A loop methionine stands out at the binding site of this target, a DUF4160 domain-containing protein from Alphaproteobacteria. It shares the site with other nonpolar side chains, several histidines and a scattering of acids.

Target sequence: MPTIVKIGNIAIQIYADDHNPPHFHVVTPDHEAAVLLDSLELMVGSMDRKSLKAALEWARDNKEQLINEWNRLNP

The starting minibinder, 72 residues long: DRELTLEEKLSFFQAVFRATQRYLRMVKRQIKVAGGALRRAKLRKRAVFQDMLKQIPMSIAETKRAIREQNQ

Backbone model:
Amino acid sequence: MPTIVKIGNIAIQIYADDHNPPHFHVVTPDHEAAVLLDSLELMVGSMDRKSLKAALEWARDNKEQLINEWNRLNP
Amino acid sequence: DRELTLEEKLSFFQAVFRATQRYLRMVKRQIKVAGGALRRAKLRKRAVFQDMLKQIPMSIAETKRAIREQNQ
């Protein structure tokens, strides 16, 4: 699983060979959540509020990078 | 910024379920050859994947139910 960025103990990852709609994962040592890339909506899994907030703020500010990585890993 | 249809939600949950199964198999193999802190990290990842595999079927069932209700 490619890690796109680490924010302290939070990793944002995109699964390879996966299916639309585009999504990424917010990962900490004890939690994982799958988030829709387009809407930044948490769809499955769990995450503490502080970690999710930090991850979603980064994702909002870096959405183009995440789109490019999704397309590269899921052609 | 568009709302997913119920069919798109179902497809999403099914895809994540299959990918999680694939990655769980991979991490189990990595545990067999890992040691120390790396092994502990992979054990935590295994637990996270196992927990996700418990959650996702509930979301799939809920979405299938909503699709049936939509078609009534």

The binder's opening loop and first helix lay against that methionine, M43, and the target's P21, H23 and L36. Its second helix met target D30, H31, E32 and V44. Every structure and binding outcome here was computed, not measured. Each candidate was built on the best design so far, and only improvements were kept.

## Candidate 1: L4F

Engineered into the starting design, L4F loosened predicted binding. In the binder's opening loop, leucine had rested against target P21 and L36. With phenylalanine there was no reliable bound structure, so crowding by the larger ring is only a guess.

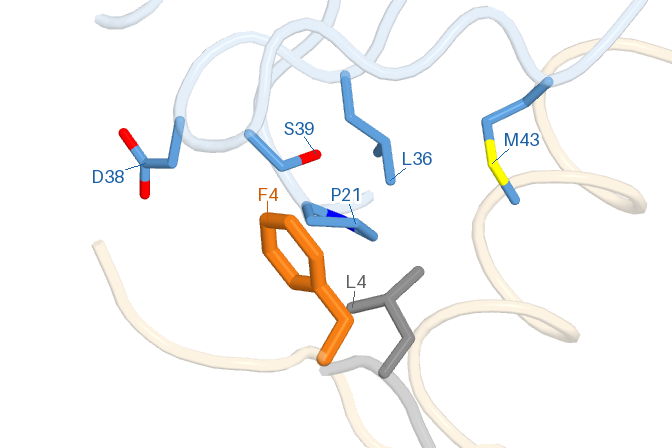
L4F near target P21 and L36, with the old side chain gray, the new one orange and target residues blue. Here and below, any dashes link polar atoms that lie close in one sampled model; some don't hold up in repeat predictions, and the text doesn't count them.

## Candidate 2: F49Y

Once F49Y was in the second helix, predicted affinity was much higher, and the substitution was kept. Phenylalanine had leaned on target M1, whereas tyrosine only grazed M1 and E32. Its hydroxyl may suit this partly polar spot, but such light contacts do not explain so large a gain.

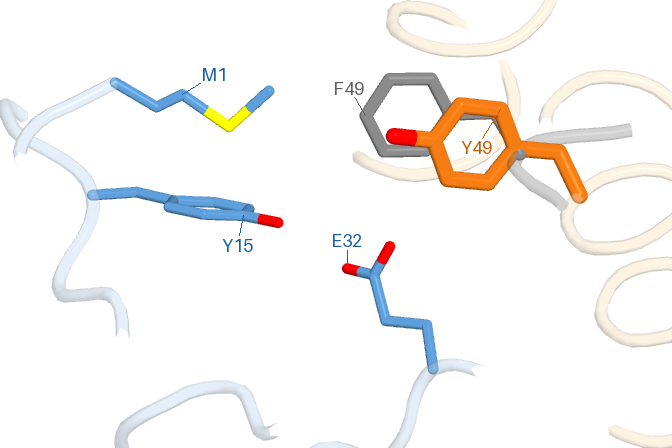
F49Y with target M1, Y15 and E32.

## Candidate 3: D1N/F13A

The computed effect of D1N/F13A was strongly unfavorable. Binder D1 had sat near another negative charge, target D38, while F13 in the first helix covered target M43 and V44. No dependable pose emerged. Losing that nonpolar cover is a plausible cause, though neither substitution was tested alone.

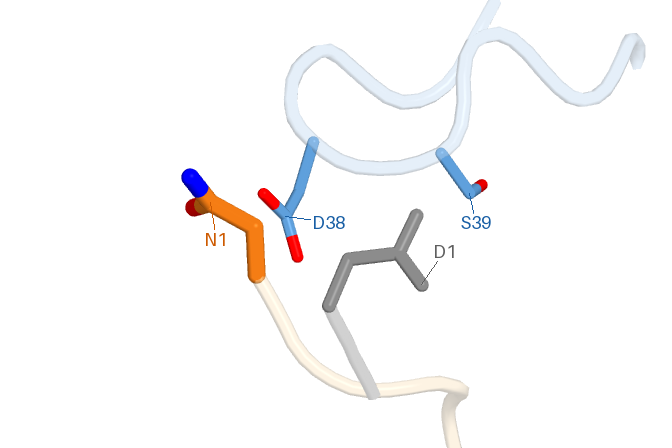
D1N, laid onto the earlier design's pose, beside target D38 and S39.

## Candidate 4: R44N

Introduced into the second helix, R44N greatly weakened modelled binding. Arginine had formed a salt bridge with target D30. The shorter, neutral asparagine merely brushed P29 and D30, suggesting that this position needs reach and positive charge.

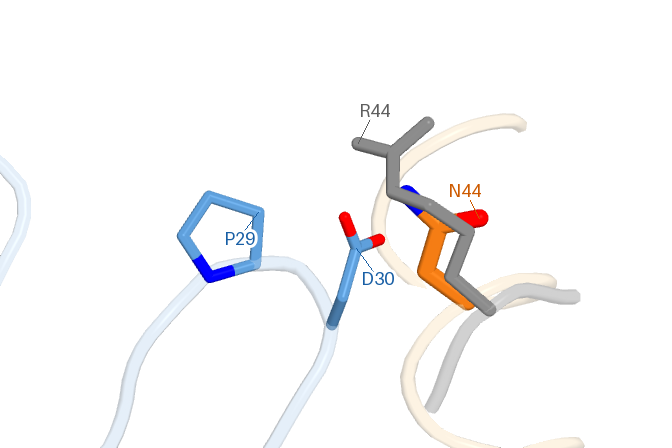
R44N beside target P29 and D30.

## Candidate 5: V48N

With V48N in the second helix, expected affinity was far lower. Valine had nestled against target D30, H31 and E32, and asparagine retained only E32. New contacts elsewhere did not compensate. Even charged residues offer carbon surfaces, which valine probably fitted better.

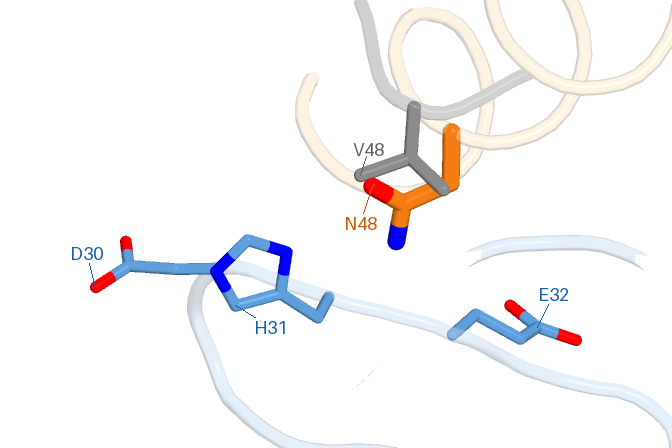
V48N with target D30, H31 and E32.

## Candidate 6: V16W

V16W was highly unfavorable for predicted binding. This first-helix valine had touched target V44, and tryptophan reached H25 and A34 as well. However, binder V48 lost contact with target H31, so accommodating the bulky ring may have disturbed the fit elsewhere.

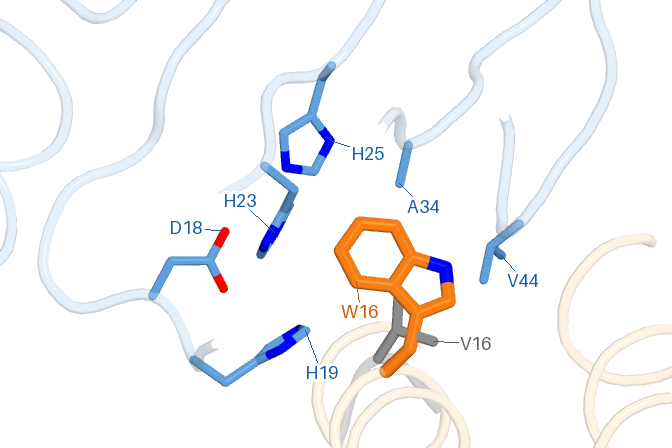
V16W among target H25, A34 and V44.

## Candidate 7: Y49Q

Built into the best design so far, Y49Q sharply loosened predicted binding. Glutamine replaced tyrosine's faint contacts with a hydrogen bond to target E32, but the first helix lost packing against target H19, V44 and Y15. Perhaps the tyrosine helped position the helices.

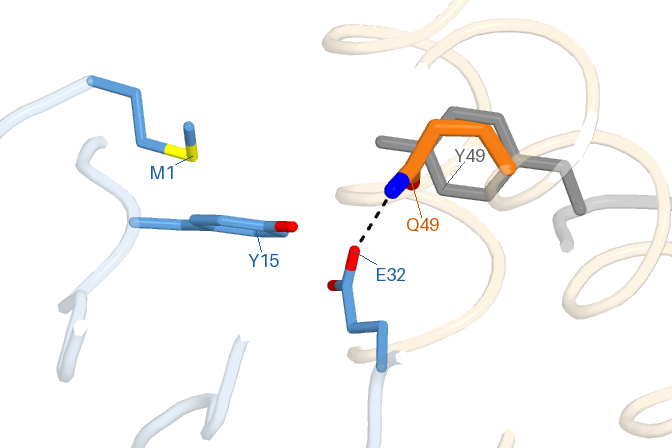
Y49Q near target M1, Y15 and E32.

## Candidate 8: L4V

Once L4V was in place, computed affinity was much lower. Leucine's fit against target P21 and L36 gave way to an uncertain pose. With both a larger and a smaller replacement faring worse, leucine's particular length and shape seemed to matter.

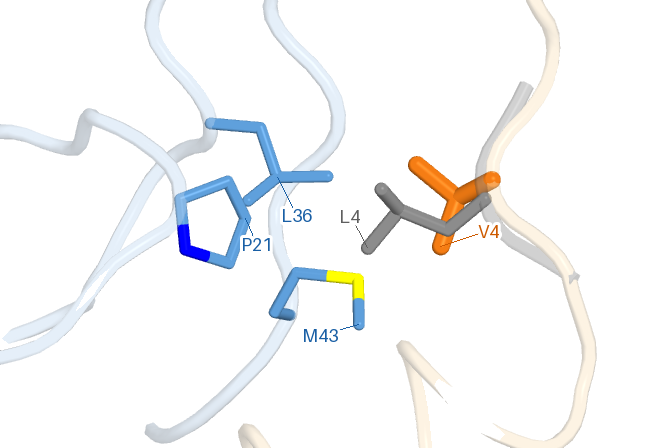
L4V, overlaid on the earlier design's pose, with target P21, L36 and M43.

## Candidate 9: A15Y/V48R

The modelled effect of A15Y/V48R was strongly unfavorable. Binder A15 in the first helix had touched target H19, and V48 had met target D30 through E32. The variant could not be placed reliably. Either larger side chain might have crowded the interface, despite arginine's appeal beside acids.

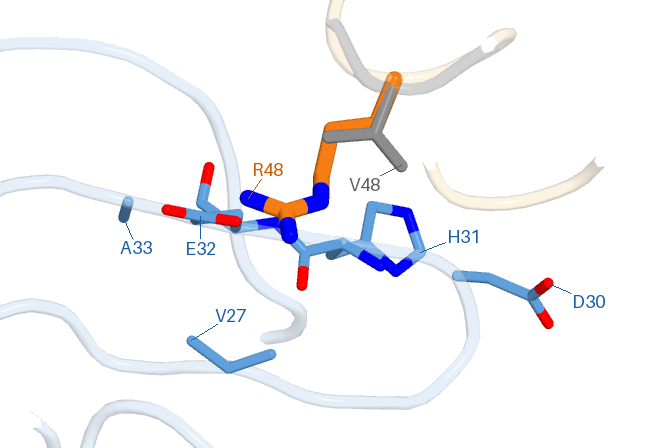
V48R, laid onto the earlier design's pose, by target D30, H31 and E32.

## Candidate 10: D1S

Engineered into the binder's tip, D1S greatly tightened predicted binding and was carried forward with F49Y. Aspartate had held a negative charge near target D38, whereas the small, neutral serine settled against that residue. Relief of charge repulsion is the likely explanation.

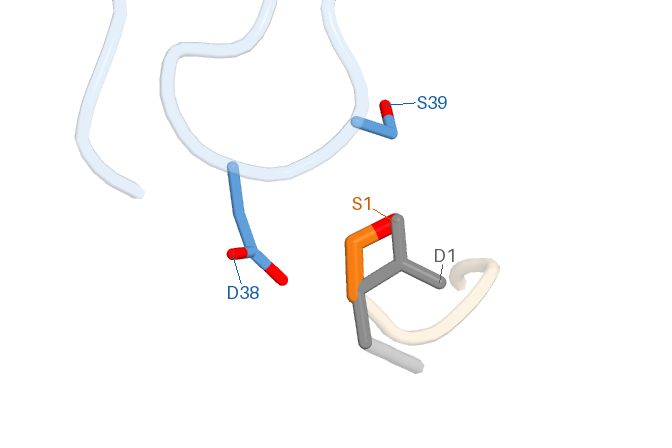
D1S beside target D38 and S39.

## Candidate 11: F12I

With F12I in the first helix, predicted affinity fell steeply. Phenylalanine had spanned target H19, P21, H23, L36 and M43, while isoleucine yielded no trustworthy pose. A short, branched side chain probably could not replace the broad ring.

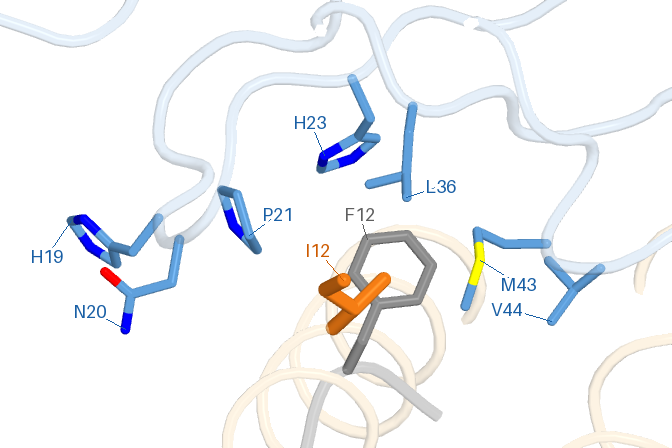
F12I among target H19, P21, H23, L36 and M43.

## Candidate 12: K45Q

K45Q was very unfavorable for computed binding. Lysine in the second helix had made a salt bridge with target E32, and glutamine found no lasting partner on the target. As at binder position 44, a neutral amide appeared a poor substitute for a positive charge.

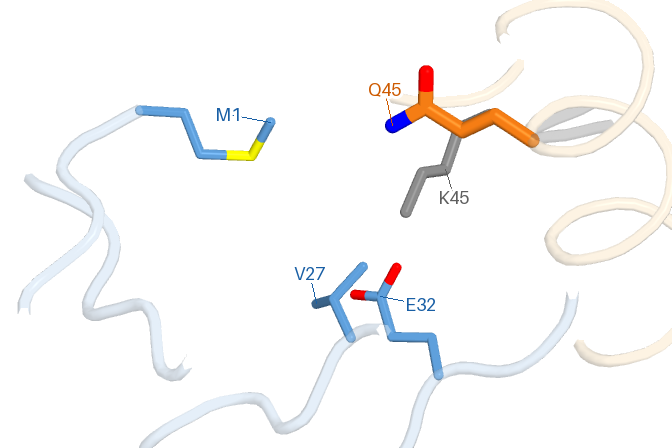
K45Q with target M1, V27 and E32.

## Candidate 13: F12M

Placed in the best design so far, F12M greatly weakened predicted binding. Methionine preserved the contacts with target P21, H23, L36 and M43 but missed H19, and binder R2 lost its backbone hydrogen bond to target D38. Hydrophobicity alone seemed insufficient without the flat, rigid ring.

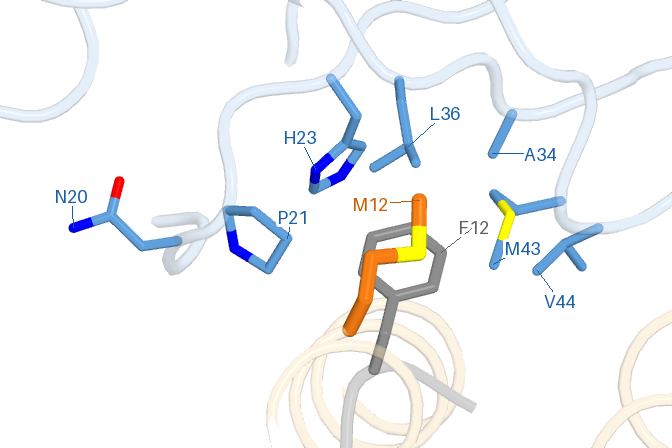
F12M among target P21, H23, L36 and M43.

## Candidate 14: Y49I

Once Y49I was in the sequence, expected affinity was far lower. Tyrosine had skimmed target M1 and E32, but isoleucine made no consistent contact, and binder Y23 came away from target Y15. This again hinted at an indirect role for the binder's Y49.

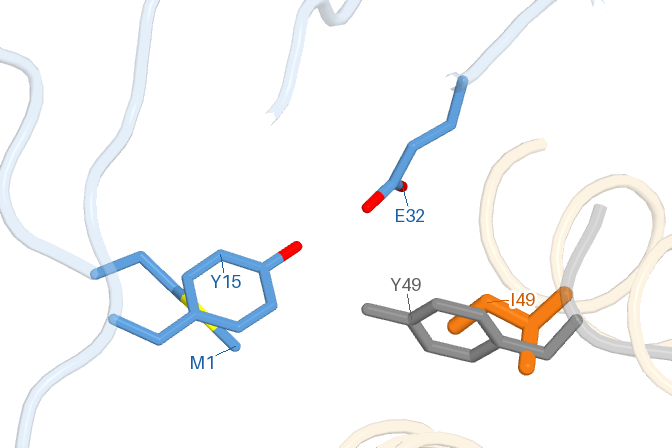
Y49I near target M1, Y15 and E32.

## Candidate 15: Y49Q

Y49Q, now in a design carrying D1S, was strongly unfavorable for modelled binding. Glutamine only brushed target Y15 and E32. Hydrogen bonds shifted elsewhere, and binder F13 and V16 both lost touch with target V44. In both backgrounds, then, glutamine came with reduced first-helix packing.

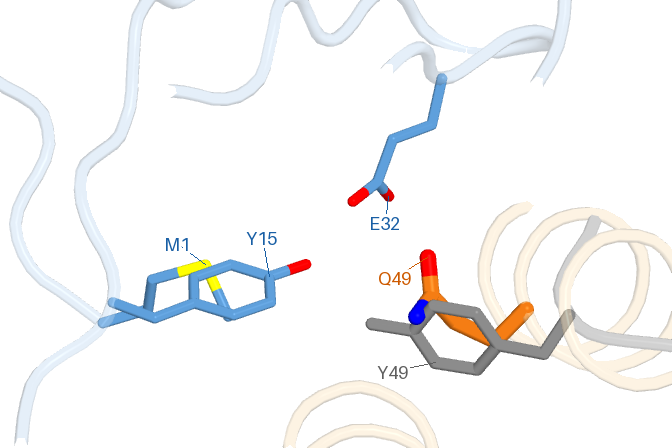
Y49Q with target M1, Y15 and E32.

## Candidate 16: I56F

Introduced into the second helix, I56F sharply loosened computed binding. Both side chains contacted target V44. With phenylalanine, binder M52 and Q55 gained contacts while F13 and V16 lost theirs with V44, so the ring may have favored one helix at the other's expense.

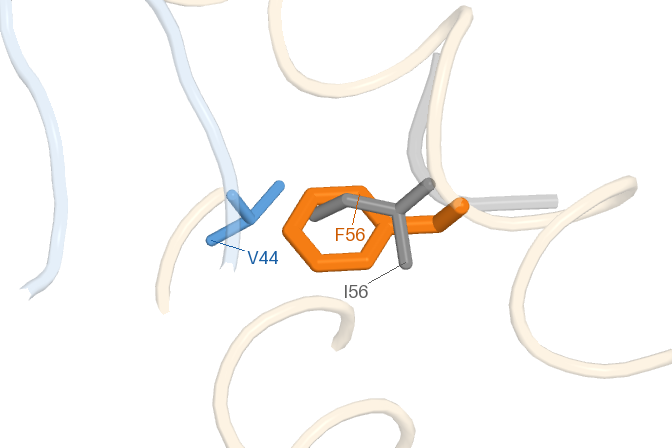
I56F beside target V44.

## Candidate 17: V16E/Y23R

With V16E/Y23R in the first helix, predicted affinity was higher, and both substitutions were kept. Arginine maintained tyrosine's contact with target Y15, gave up M1 and formed a salt bridge with D18. Glutamate stayed against target V44 and hydrogen-bonded to H19, which valine had simply touched. These polar pairings may have outweighed glutamate's closeness to the negative D18, but neither substitution can be credited separately.

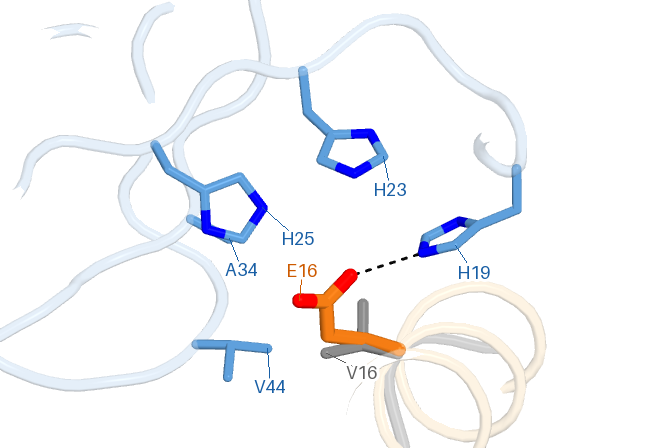
V16E among target H19, H23, H25 and V44.

## Candidate 18: F12T/E16K

The predicted effect of F12T/E16K was strongly unfavorable. Lysine hydrogen-bonded to target H23 and H25 as well as H19, but threonine kept only P21 and M43 of phenylalanine's partners. Binder K9 also lost target E41 and M43, and binder L4 lost target L36. Removing the ring would fit the earlier losses at position 12, although lysine's share is unknown.

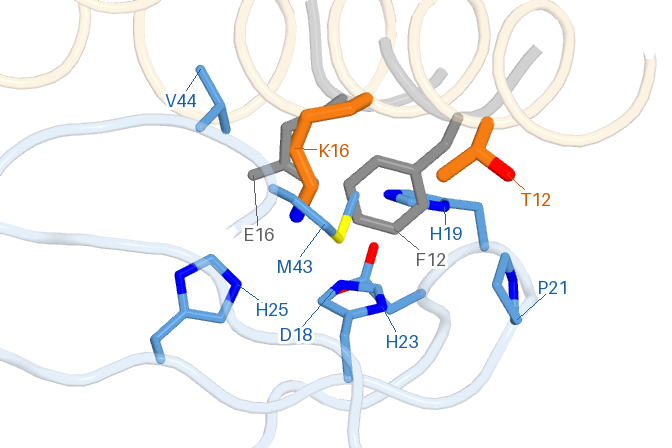
F12T/E16K with target H19, P21, H23, H25 and M43.

## The resulting design

The best design overall was candidate 17, which carried D1S/V16E/Y23R/F49Y. It was predicted to bind far better than the start, with a confidently modelled interface.

Its sequence: SRELTLEEKLSFFQAEFRATQRRLRMVKRQIKVAGGALRRAKLRKRAVYQDMLKQIPMSIAETKRAIREQNQ

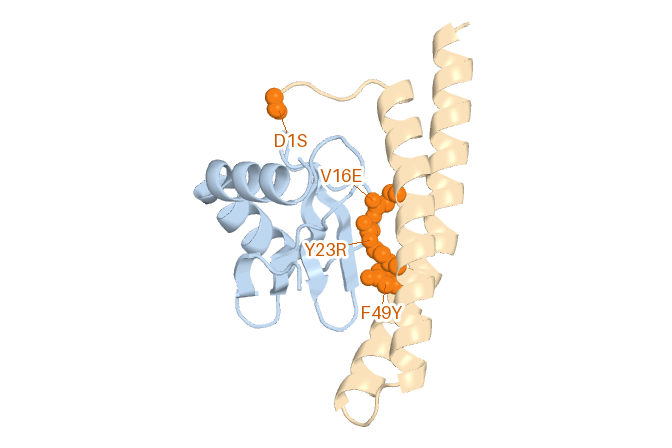
The whole final complex, with the target pale blue, the binder pale orange and side chains that differ from the start as orange spheres.

Against this target, the predictions favored a closely fitted nonpolar center. That meant phenylalanine at binder position 12 across target H19, P21, H23, L36 and M43, leucine at 4, valine at 48 and isoleucine at 56. Binder F13 and a small residue at 15 probably belonged too, though they were changed only in paired substitutions.

Around that center, the predictions favored positive charges facing the target's acids: binder R44 opposite D30 and K45 opposite E32, with the untested K9 also pairing with target E41. They preferred neutral serine at position 1, E16 and R23 taken together, and tyrosine at 49 despite its sparse contacts. The changes to avoid were an acid beside target D38, neutral replacements for R44 or K45, loss of the rings at binder positions 12 and 49, and bulky aromatics at 4, 16 or 56, even where they added contacts.